Designing a minibinder against a DUF4242 domain-containing protein

The site on this DUF4242 domain-containing protein from Pseudomonadota posed a mixed chemical problem. Leucine, proline and phenylalanine side chains offered nonpolar surface, much of it on loops, with asparagines and charged helical residues close by. A binder had to cover the greasy parts without stranding polar groups away from water.

Target sequence: MKRFVIERNLPGVQNLAPGELREAAAKSNASIAKLGGKVTWEHSYVVQDKTFCIYIADSAESVMKHAQDSGFPANKVTEVRTVIEPMTAV

Starting binder, 83 residues: SLEAEREAIPREMREAEGDPSELFRRLRRLIRRAVRVFSPGEIEELIQAFRRLLHERYPDADEIDIDGAVQLLRIRARELRAQ

The two are predicted to dock like this:
């Protein structure tokens, strides 16, 4: 299993109301449920006009299939090679 | 009036200007008005007209995820109807 960062250029996404975010999340969860454990959604960062979504998946292909099925195609998919954090210095 | 609003919303949509973020802020406001005077099917037609306009203005697929942005407008309409 590998980690991926998905970028989506979504103008005004920072202005979504809680109910709109809930429905978007529900669509993502429904799409993931169809993929038999190949894709797990960790969380997403919503910034001005863009989202960065973090997934665990067996392949980039599985992530792209999920993105398409959810109705939110990705602009860019990037495989995470490693994660560094404060404890990495220890 | 209802008739005036039904004519105004599509016109204001076609005339909307601004950078992408401002354009979508305006479109979100138009959707709030639209759910009060249009059926779900008519709103889908408006959203498809928005999609065509977006493709004309932003032909570079990497600039905006048009399909994703249109889906956010559909979600907004659904949520507003449920209120």
């Amino acid at each position: 299993m590998k980690r991926f960062v998905i970028e989506r250029n979504l103008p005004g996404v920072q202005n979504l109301a809680p109910g709109e975010l809930r429905e978007a999340a529900a669509k993502s969860n429904a799409s993931i449920a169809k993929l038999g454990g190949k894709v797990t959604w960790e969380h997403s960062y919503v910034v001005q006009d863009k989202t960065f979504c973090i997934y665990i998946a067996d392949s980039a292909e599985s992530v792209m299939k999920h993105a398409q099925d959810s109705g939110f195609p990705a602009n860019k998919v990037t495989e995470v090679r490693t994660v560094i954090e404060p404890m990495t210095a220890v | 009036s209802l008739e005036a609003e039904r004519e105004a919303i599509p016109r204001e949509m076609r005339e909307a200007e601004g950078d992408p973020s401002e354009l979508f802020r305006r479109l979100r406001r138009l959707i709030r008005r639209a759910v009060r005077v249009f059926s779900p099917g008519e709103i889908e037609e408006l959203i498809q007209a928005f999609r065509r306009l977006l493709h004309e203005r932003y032909p570079d697929a990497d600039e905006i995820d048009i399909d994703g942005a249109v889906q956010l407008l559909r979600i907004r309409a659904r949520e507003l109807r449920a209120q």

All structures and effects on binding below were computed, so they are plausible estimates rather than measurements.

Step 1. With Q48E and A69T in place, the target was predicted to be engaged better than by the starting design. Binder position 48, in helix 3, made no steady contact in either form. In helix 4, A69 had grazed target L10, and the larger threonine brushed target N9, L10 and P11. Binder F24 gained packing on target L16, while binder Q71 left target K27. Neither change could be credited alone, and both entered the running best.

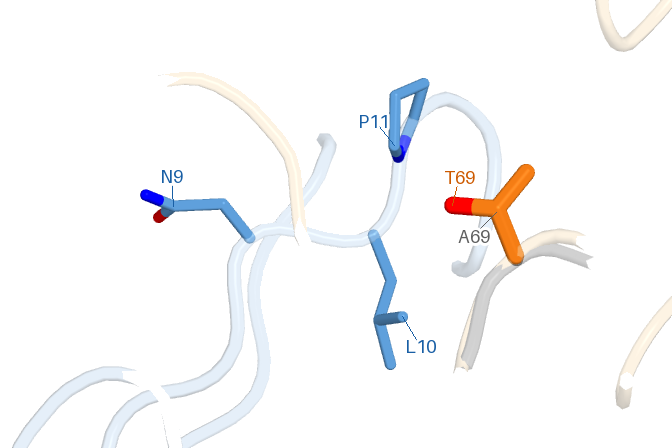
A69T beside target N9, L10 and P11, with the old side chain in gray, the new one in orange and target residues in blue. Each close-up shows one of several predicted models, with close polar atoms joined by dashes; only those that persist from model to model count as bonds in the text.

Step 2. Against the running best, E63R with G68Y likely lost heavily on binding. In binder helix 4, E63 had only grazed target N9, and G68 lay against target L10, G71, F72 and P73. The variant had no reliable pose. A tyrosine ring may not have fitted where glycine had been, though the charge reversal could also have mattered. Both were dropped.

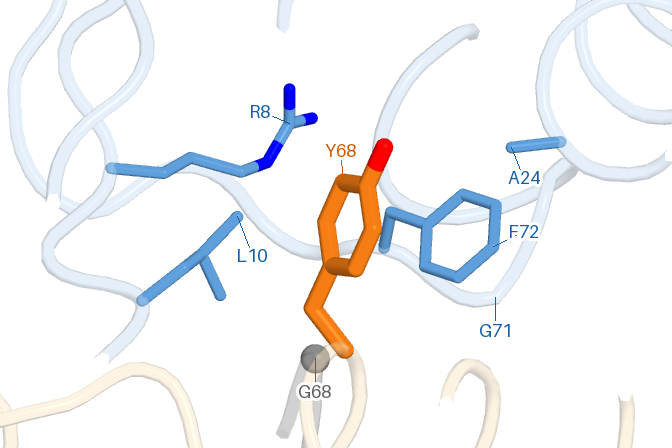
G68Y with target R8, L10, A24, G71 and F72.

Step 3. Our model suggested that R28T with I75E severely hindered recognition of the target. Binder R28, in helix 2, had formed a salt bridge with target E20, and binder I75, in helix 4, had packed against target E20, E23, A24, K27 and F72. No dependable complex emerged. Removing a positive charge while adding a negative one near two target glutamates was plausibly costly. Neither change was kept.

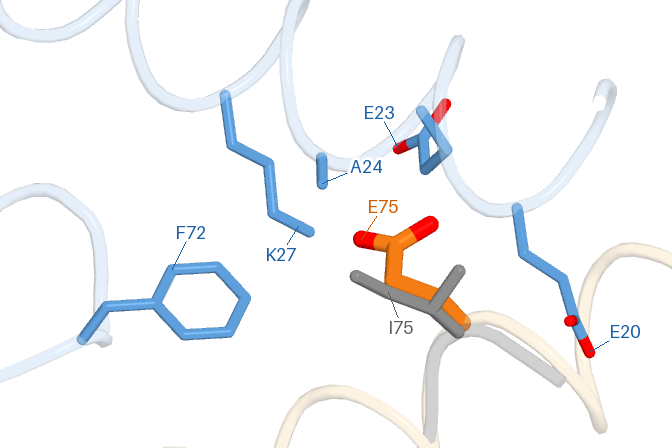
I75E, laid onto the earlier design's pose, with target E20, E23, A24, K27 and F72.

Step 4. With D65Y and I75R in place, predicted engagement was far worse than for the running best. Binder D65, in helix 4, had shared a backbone-to-backbone hydrogen bond with target N9 and rested on target L10. The variant could not be placed with confidence. Arginine might have seemed suited to the target glutamates, but position 75 perhaps needed compact nonpolar packing, or the tyrosine was too bulky. The pair was discarded.

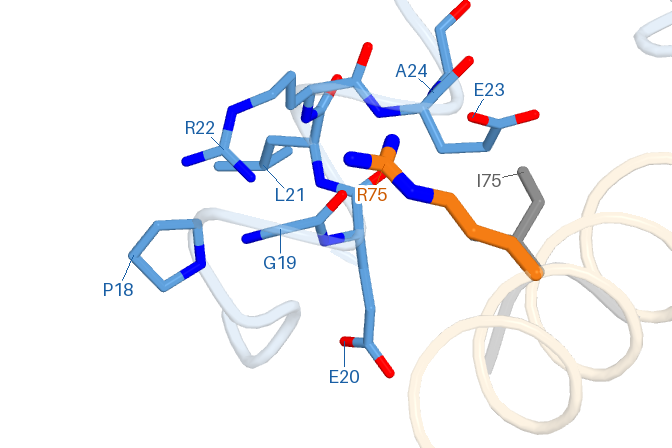
I75R, overlaid on the earlier pose, with target P18 through A24.

Step 5. Against the running best, D65G with G68S likely lost by a wide margin on binding. No trustworthy pose remained. Glycine could in principle have kept the backbone bond to target N9, but it tends to loosen helices, and even serine may have crowded the target loops beside binder position 68. Both were set aside.

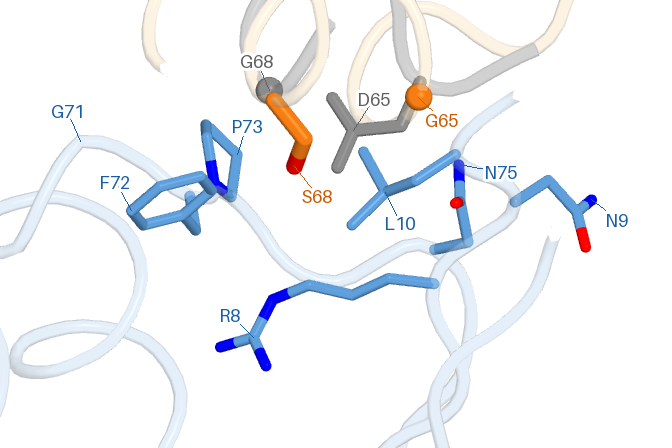
D65G and G68S, overlaid on the earlier pose, with target R8, N9, L10, G71, F72, P73 and N75.

Step 6. Our model suggested that F38M with D62E enhanced recognition of the target. Both lay in binder loops. Position 38 had no steady target contact before or after, and E62 kept the backbone hydrogen bond that D62 had made with target N9. The contacts did not explain the gain. Both changes were carried forward.

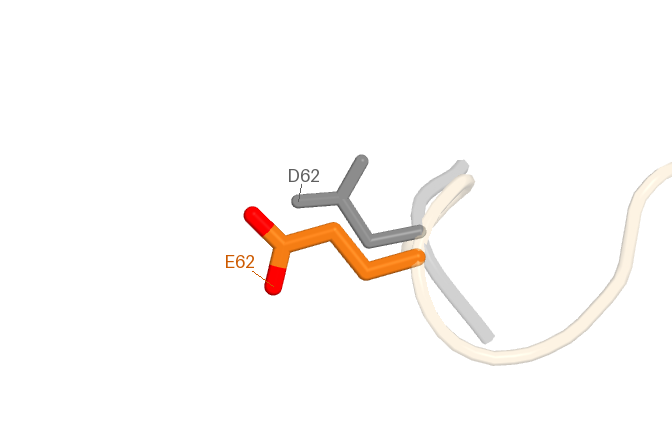
D62E, with no target residue near enough to be drawn.

Step 7. With P20A and A61L in place, the modelled binder engaged the target far worse than the running best did. In binder helix 2, A20 still packed on target P11, as the proline had. In the loop, A61 had grazed target N75, whereas L61 found no steady partner. Binder I64 moved from target P11 to P73, and the backbone bond between binder E62 and target N9 disappeared. This rearrangement may have been the cost, despite new contacts with target N15 and S70. Neither change was retained.

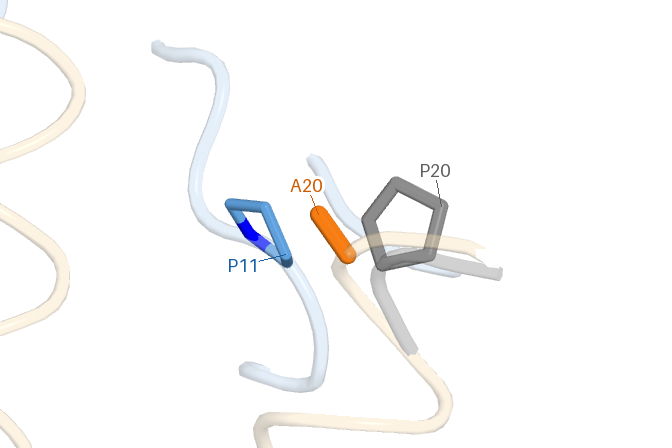
P20A next to target P11.

Step 8. Against the running best, S21A with D65E likely lost badly on binding. Binder A21, in helix 2, packed on target P11, which the serine had only brushed. Binder E65 hydrogen-bonded to target N9 and N75, but gave up the aspartate's bonds to the N9 backbone and its packing on target R8. Binder F24 and I64 also left target P11. The longer side chain may have pushed the N9 backbone out of reach. The pair was rejected.

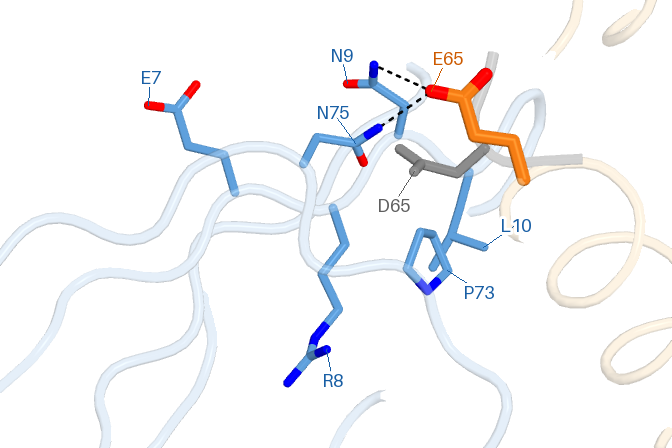
D65E with target E7, R8, N9, L10, P73 and N75.

Step 9. Our model suggested that R28D with D67G strongly hindered recognition of the target. Binder R28 had paired with target E20, and binder D67, in helix 4, had packed on target P73. The pose became unreliable. Aspartate would be expected to repel E20, while glycine removed a packing side chain and could have weakened the helix. Both were dropped.

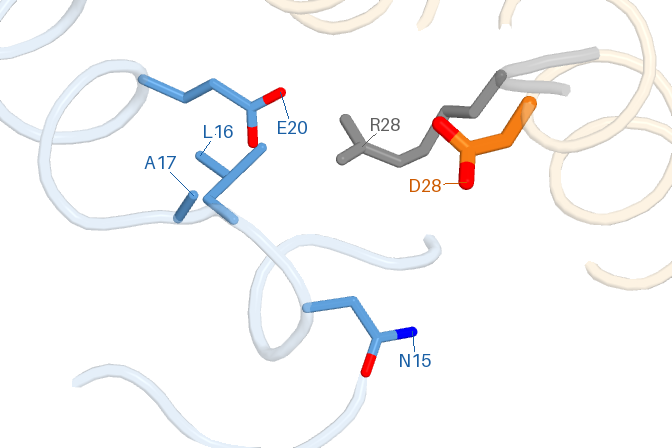
R28D with target N15, L16, A17 and E20.

Step 10. With R28H and R76Y in place, engagement was computed to be far worse than for the running best. Both binder arginines had formed salt bridges with target E20, and R76, in helix 4, had also packed against it. No credible pose was found. Tyrosine and a mostly neutral histidine presumably could not balance that carboxylate. The arginines stayed.

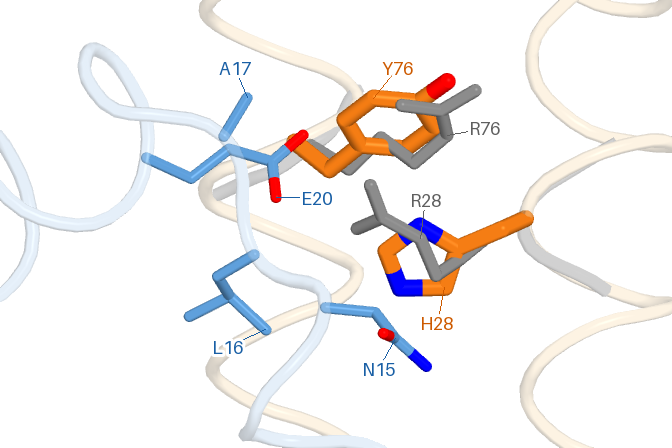
R28H and R76Y, overlaid on the earlier pose, with target N15, L16, A17 and E20.

Step 11. Against the running best, E62A with Q71N likely lost on binding. Binder A62 merely brushed target N75 and lacked the backbone bond to target N9. In binder helix 4, Q71 had packed on target G71 and F72; the shorter asparagine kept the F72 contact and hydrogen-bonded to the backbone of target S70 and G71. Binder D65 also lost a bond to the N9 backbone, so the new bonds apparently did not repay a looser hold there. Neither change was kept.

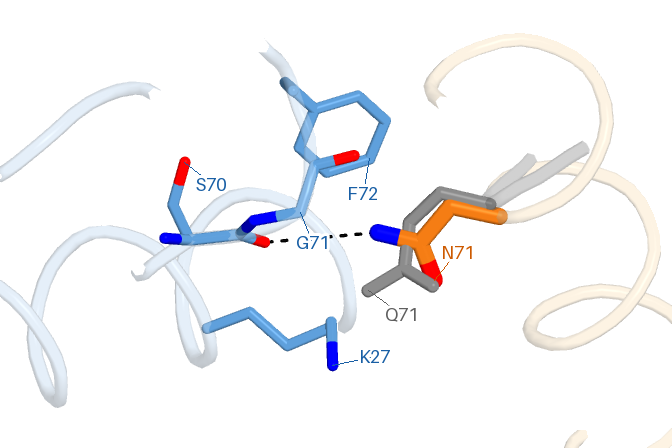
Q71N with target K27, S70, G71 and F72.

Step 12. Our model suggested that P20Y with R76K hindered recognition of the target. Binder Y20 still packed on target P11, but binder F24 lost its packing on target P11, G12 and L16. Binder K76 touched target E20 without forming the salt bridge, so keeping the charge had not preserved arginine's pairing. Either loss could have accounted for the result, and the running best stood.

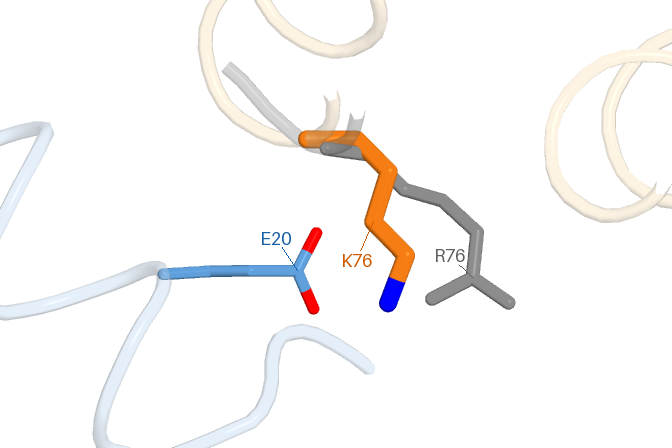
R76K beside target E20.

Step 13. With D65S and E79V in place, the target was predicted to be engaged better than by the running best. Binder S65 packed on target N9 and hydrogen-bonded to its backbone and to target N75, although the backbone-to-backbone bond was gone. In binder helix 4, V79 kept the packing on target G19 and E20 while removing a negative charge near target E23. Binder F24 and I64 left target P11, and binder S21 settled onto it. Relieved repulsion and a compact hydroxyl were both plausible benefits, and both changes were adopted.

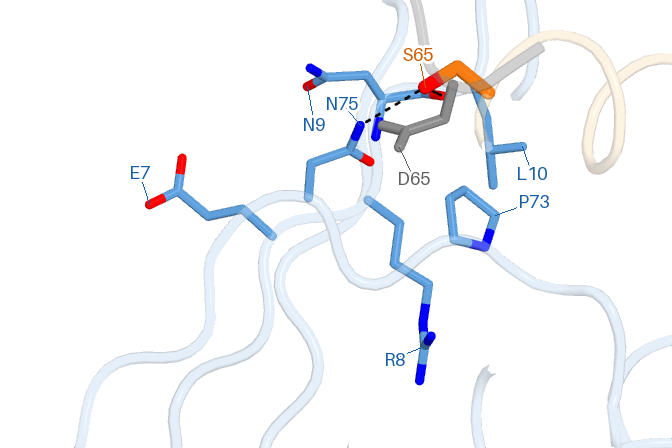
D65S with target E7, R8, N9, L10, P73 and N75.

Step 14. Against the running best, F24Y with L72M likely lost heavily on binding. Binder F24, in helix 2, had packed on target G12 and L16, and binder L72, in helix 4, on target L10, V13 and L16. These modest substitutions left no reliable pose. The nonpolar patch may have tolerated an added hydroxyl or a flexible, unbranched chain poorly. Both were discarded.

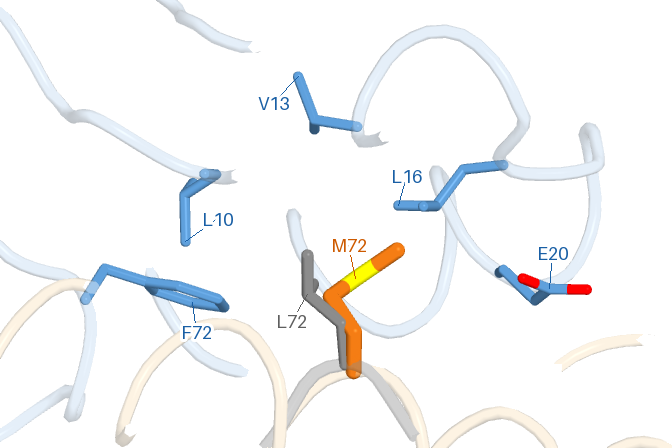
L72M, overlaid on the earlier pose, with target L10, V13, L16, E20 and F72.

Step 15. Our model suggested that I64M with L72V severely hindered recognition of the target. Binder I64, in helix 4, had by then been packing on target P73 and N75. The variant could not be positioned confidently. Valine is shorter than leucine and less suited to helices, and this second setback involving L72 hinted that its shape mattered, though I64M could have contributed. Neither was retained.

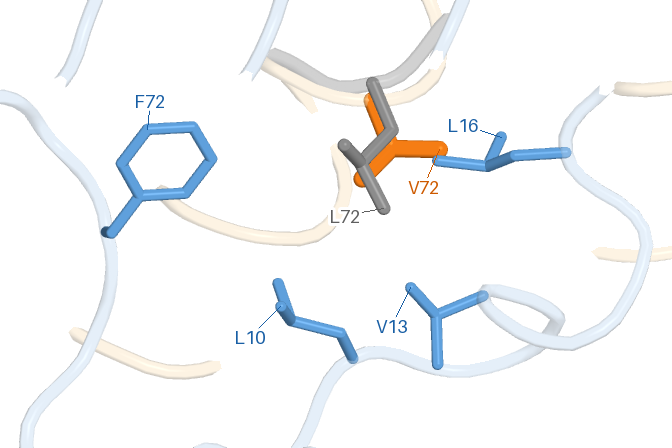
L72V with target L10, V13, L16 and F72.

Step 16. With F24V and A61L in place, modelled engagement was better than for the running best. Binder V24 packed on target P11 in place of G12 and L16. Binder L61 also reached P11, where alanine had made no steady contact, and binder S21 moved from target P11 and G12 to hydrogen-bond with target Q14. Two aliphatic side chains plausibly suited the proline ring. A61L had made no such contact in step 7, so its role seemed to depend on its surroundings. Both changes were carried forward.

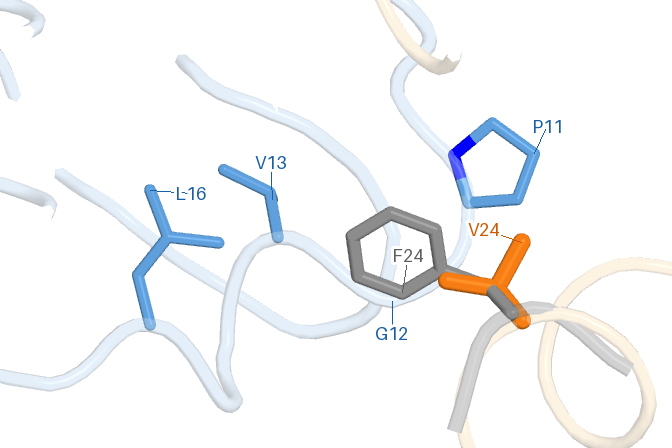
F24V with target P11, G12, V13 and L16.

Step 17. Against the running best, V24Y with I64L likely lost on binding. Binder Y24 kept the contact with target P11 and added G12, but binder S21 lost its hydrogen bond to target Q14. Binder L64 held target P73 and let go of N75. The ring may have displaced its neighbour, or leucine may have fitted less well than isoleucine. The pair was dropped.

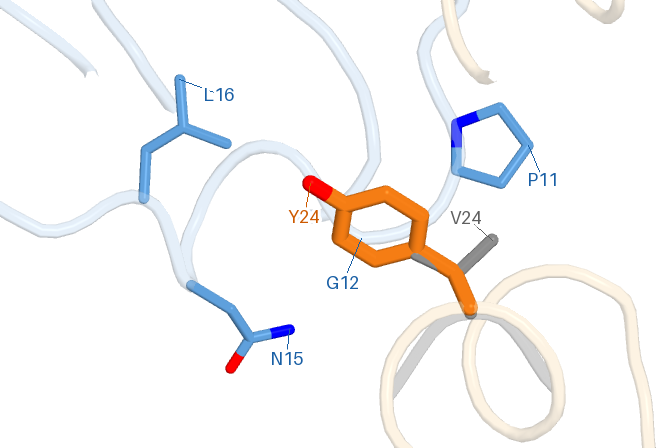
V24Y with target P11, G12, N15 and L16.

Step 18. Our model suggested that L72F with I75F greatly hindered recognition of the target. Binder L72 had packed on target L10, L16 and F72, and binder I75 on target E20, E23 and A24. No convincing pose survived. Both positions stayed nonpolar, so rigid rings on adjacent helical turns were probably a problem of size or shape. Both were rejected.

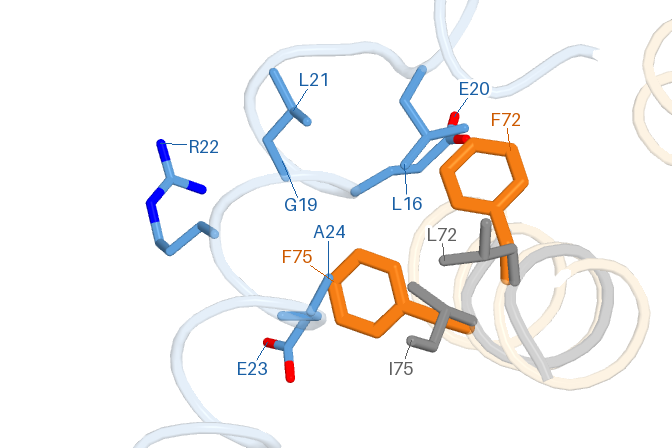
L72F and I75F, overlaid on the earlier pose, with target L16 and G19 through A24.

Step 19. With S65N and G68F in place, predicted engagement was far worse than for the running best. Binder S65 had linked target N9 and N75, and binder G68 had lain lightly against target L10, G71 and P73. The complex could not be modelled reliably. Every replacement of G68 had ended this way, suggesting little room there, though each came with a second change. Neither change was kept.

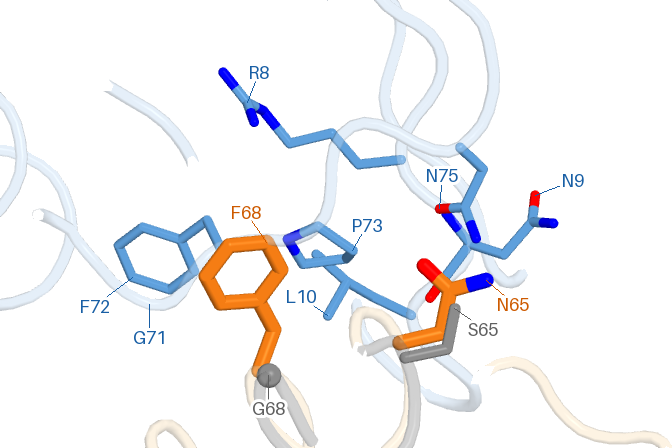
S65N and G68F, overlaid on the earlier pose, with target R8, N9, L10, G71, F72, P73 and N75.

The best design overall came from step 16 and carried F24V, F38M, Q48E, A61L, D62E, D65S, A69T and E79V. It was predicted to bind far better than the starting design, with a confidently modelled interface.

Final sequence: SLEAEREAIPREMREAEGDPSELVRRLRRLIRRAVRVMSPGEIEELIEAFRRLLHERYPDLEEISIDGTVQLLRIRARVLRAQ

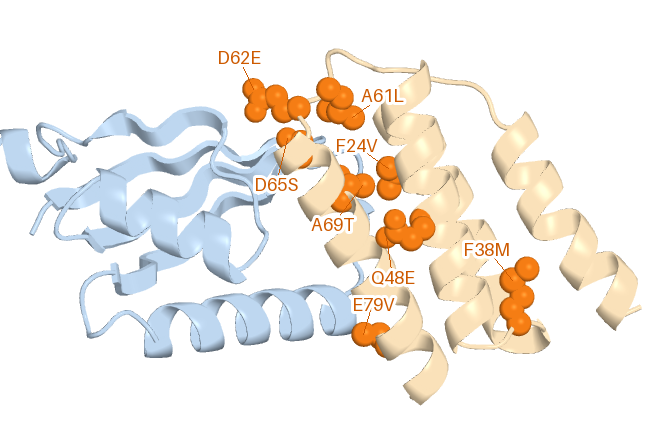
The final complex, with the target in pale blue, the binder in pale orange and side chains that differ from the start as orange spheres.

Because changes always came in pairs, preferences at single positions remained inferences. The predictions favored branched aliphatic side chains along binder helix 4: L72 against target L10, L16 and F72, I75 against target E20, E23 and A24, and I64 against target P73 and N75. Between these, glycine at binder position 68 appeared to allow a close approach. Around target P11, they favored nonpolar cover from binder P20, V24 and L61.

At the polar margins, the predictions favored binder R28 and R76 pairing with target E20, an uncharged V79 nearby, and a small hydroxyl at binder position 65 linking target N9 and N75. Further hydrogen bonds ran from binder S21 to target Q14 and D49, from binder R25 and R28 to target N15, from binder E62 to target N75, and from binder Q71 to target K27, S70 and G71. The predictions argued against adding acidic groups near target E20 and E23, replacing either arginine that paired with E20, placing charge or a ring at binder position 75, reshaping binder L72, or giving binder position 68 any side chain.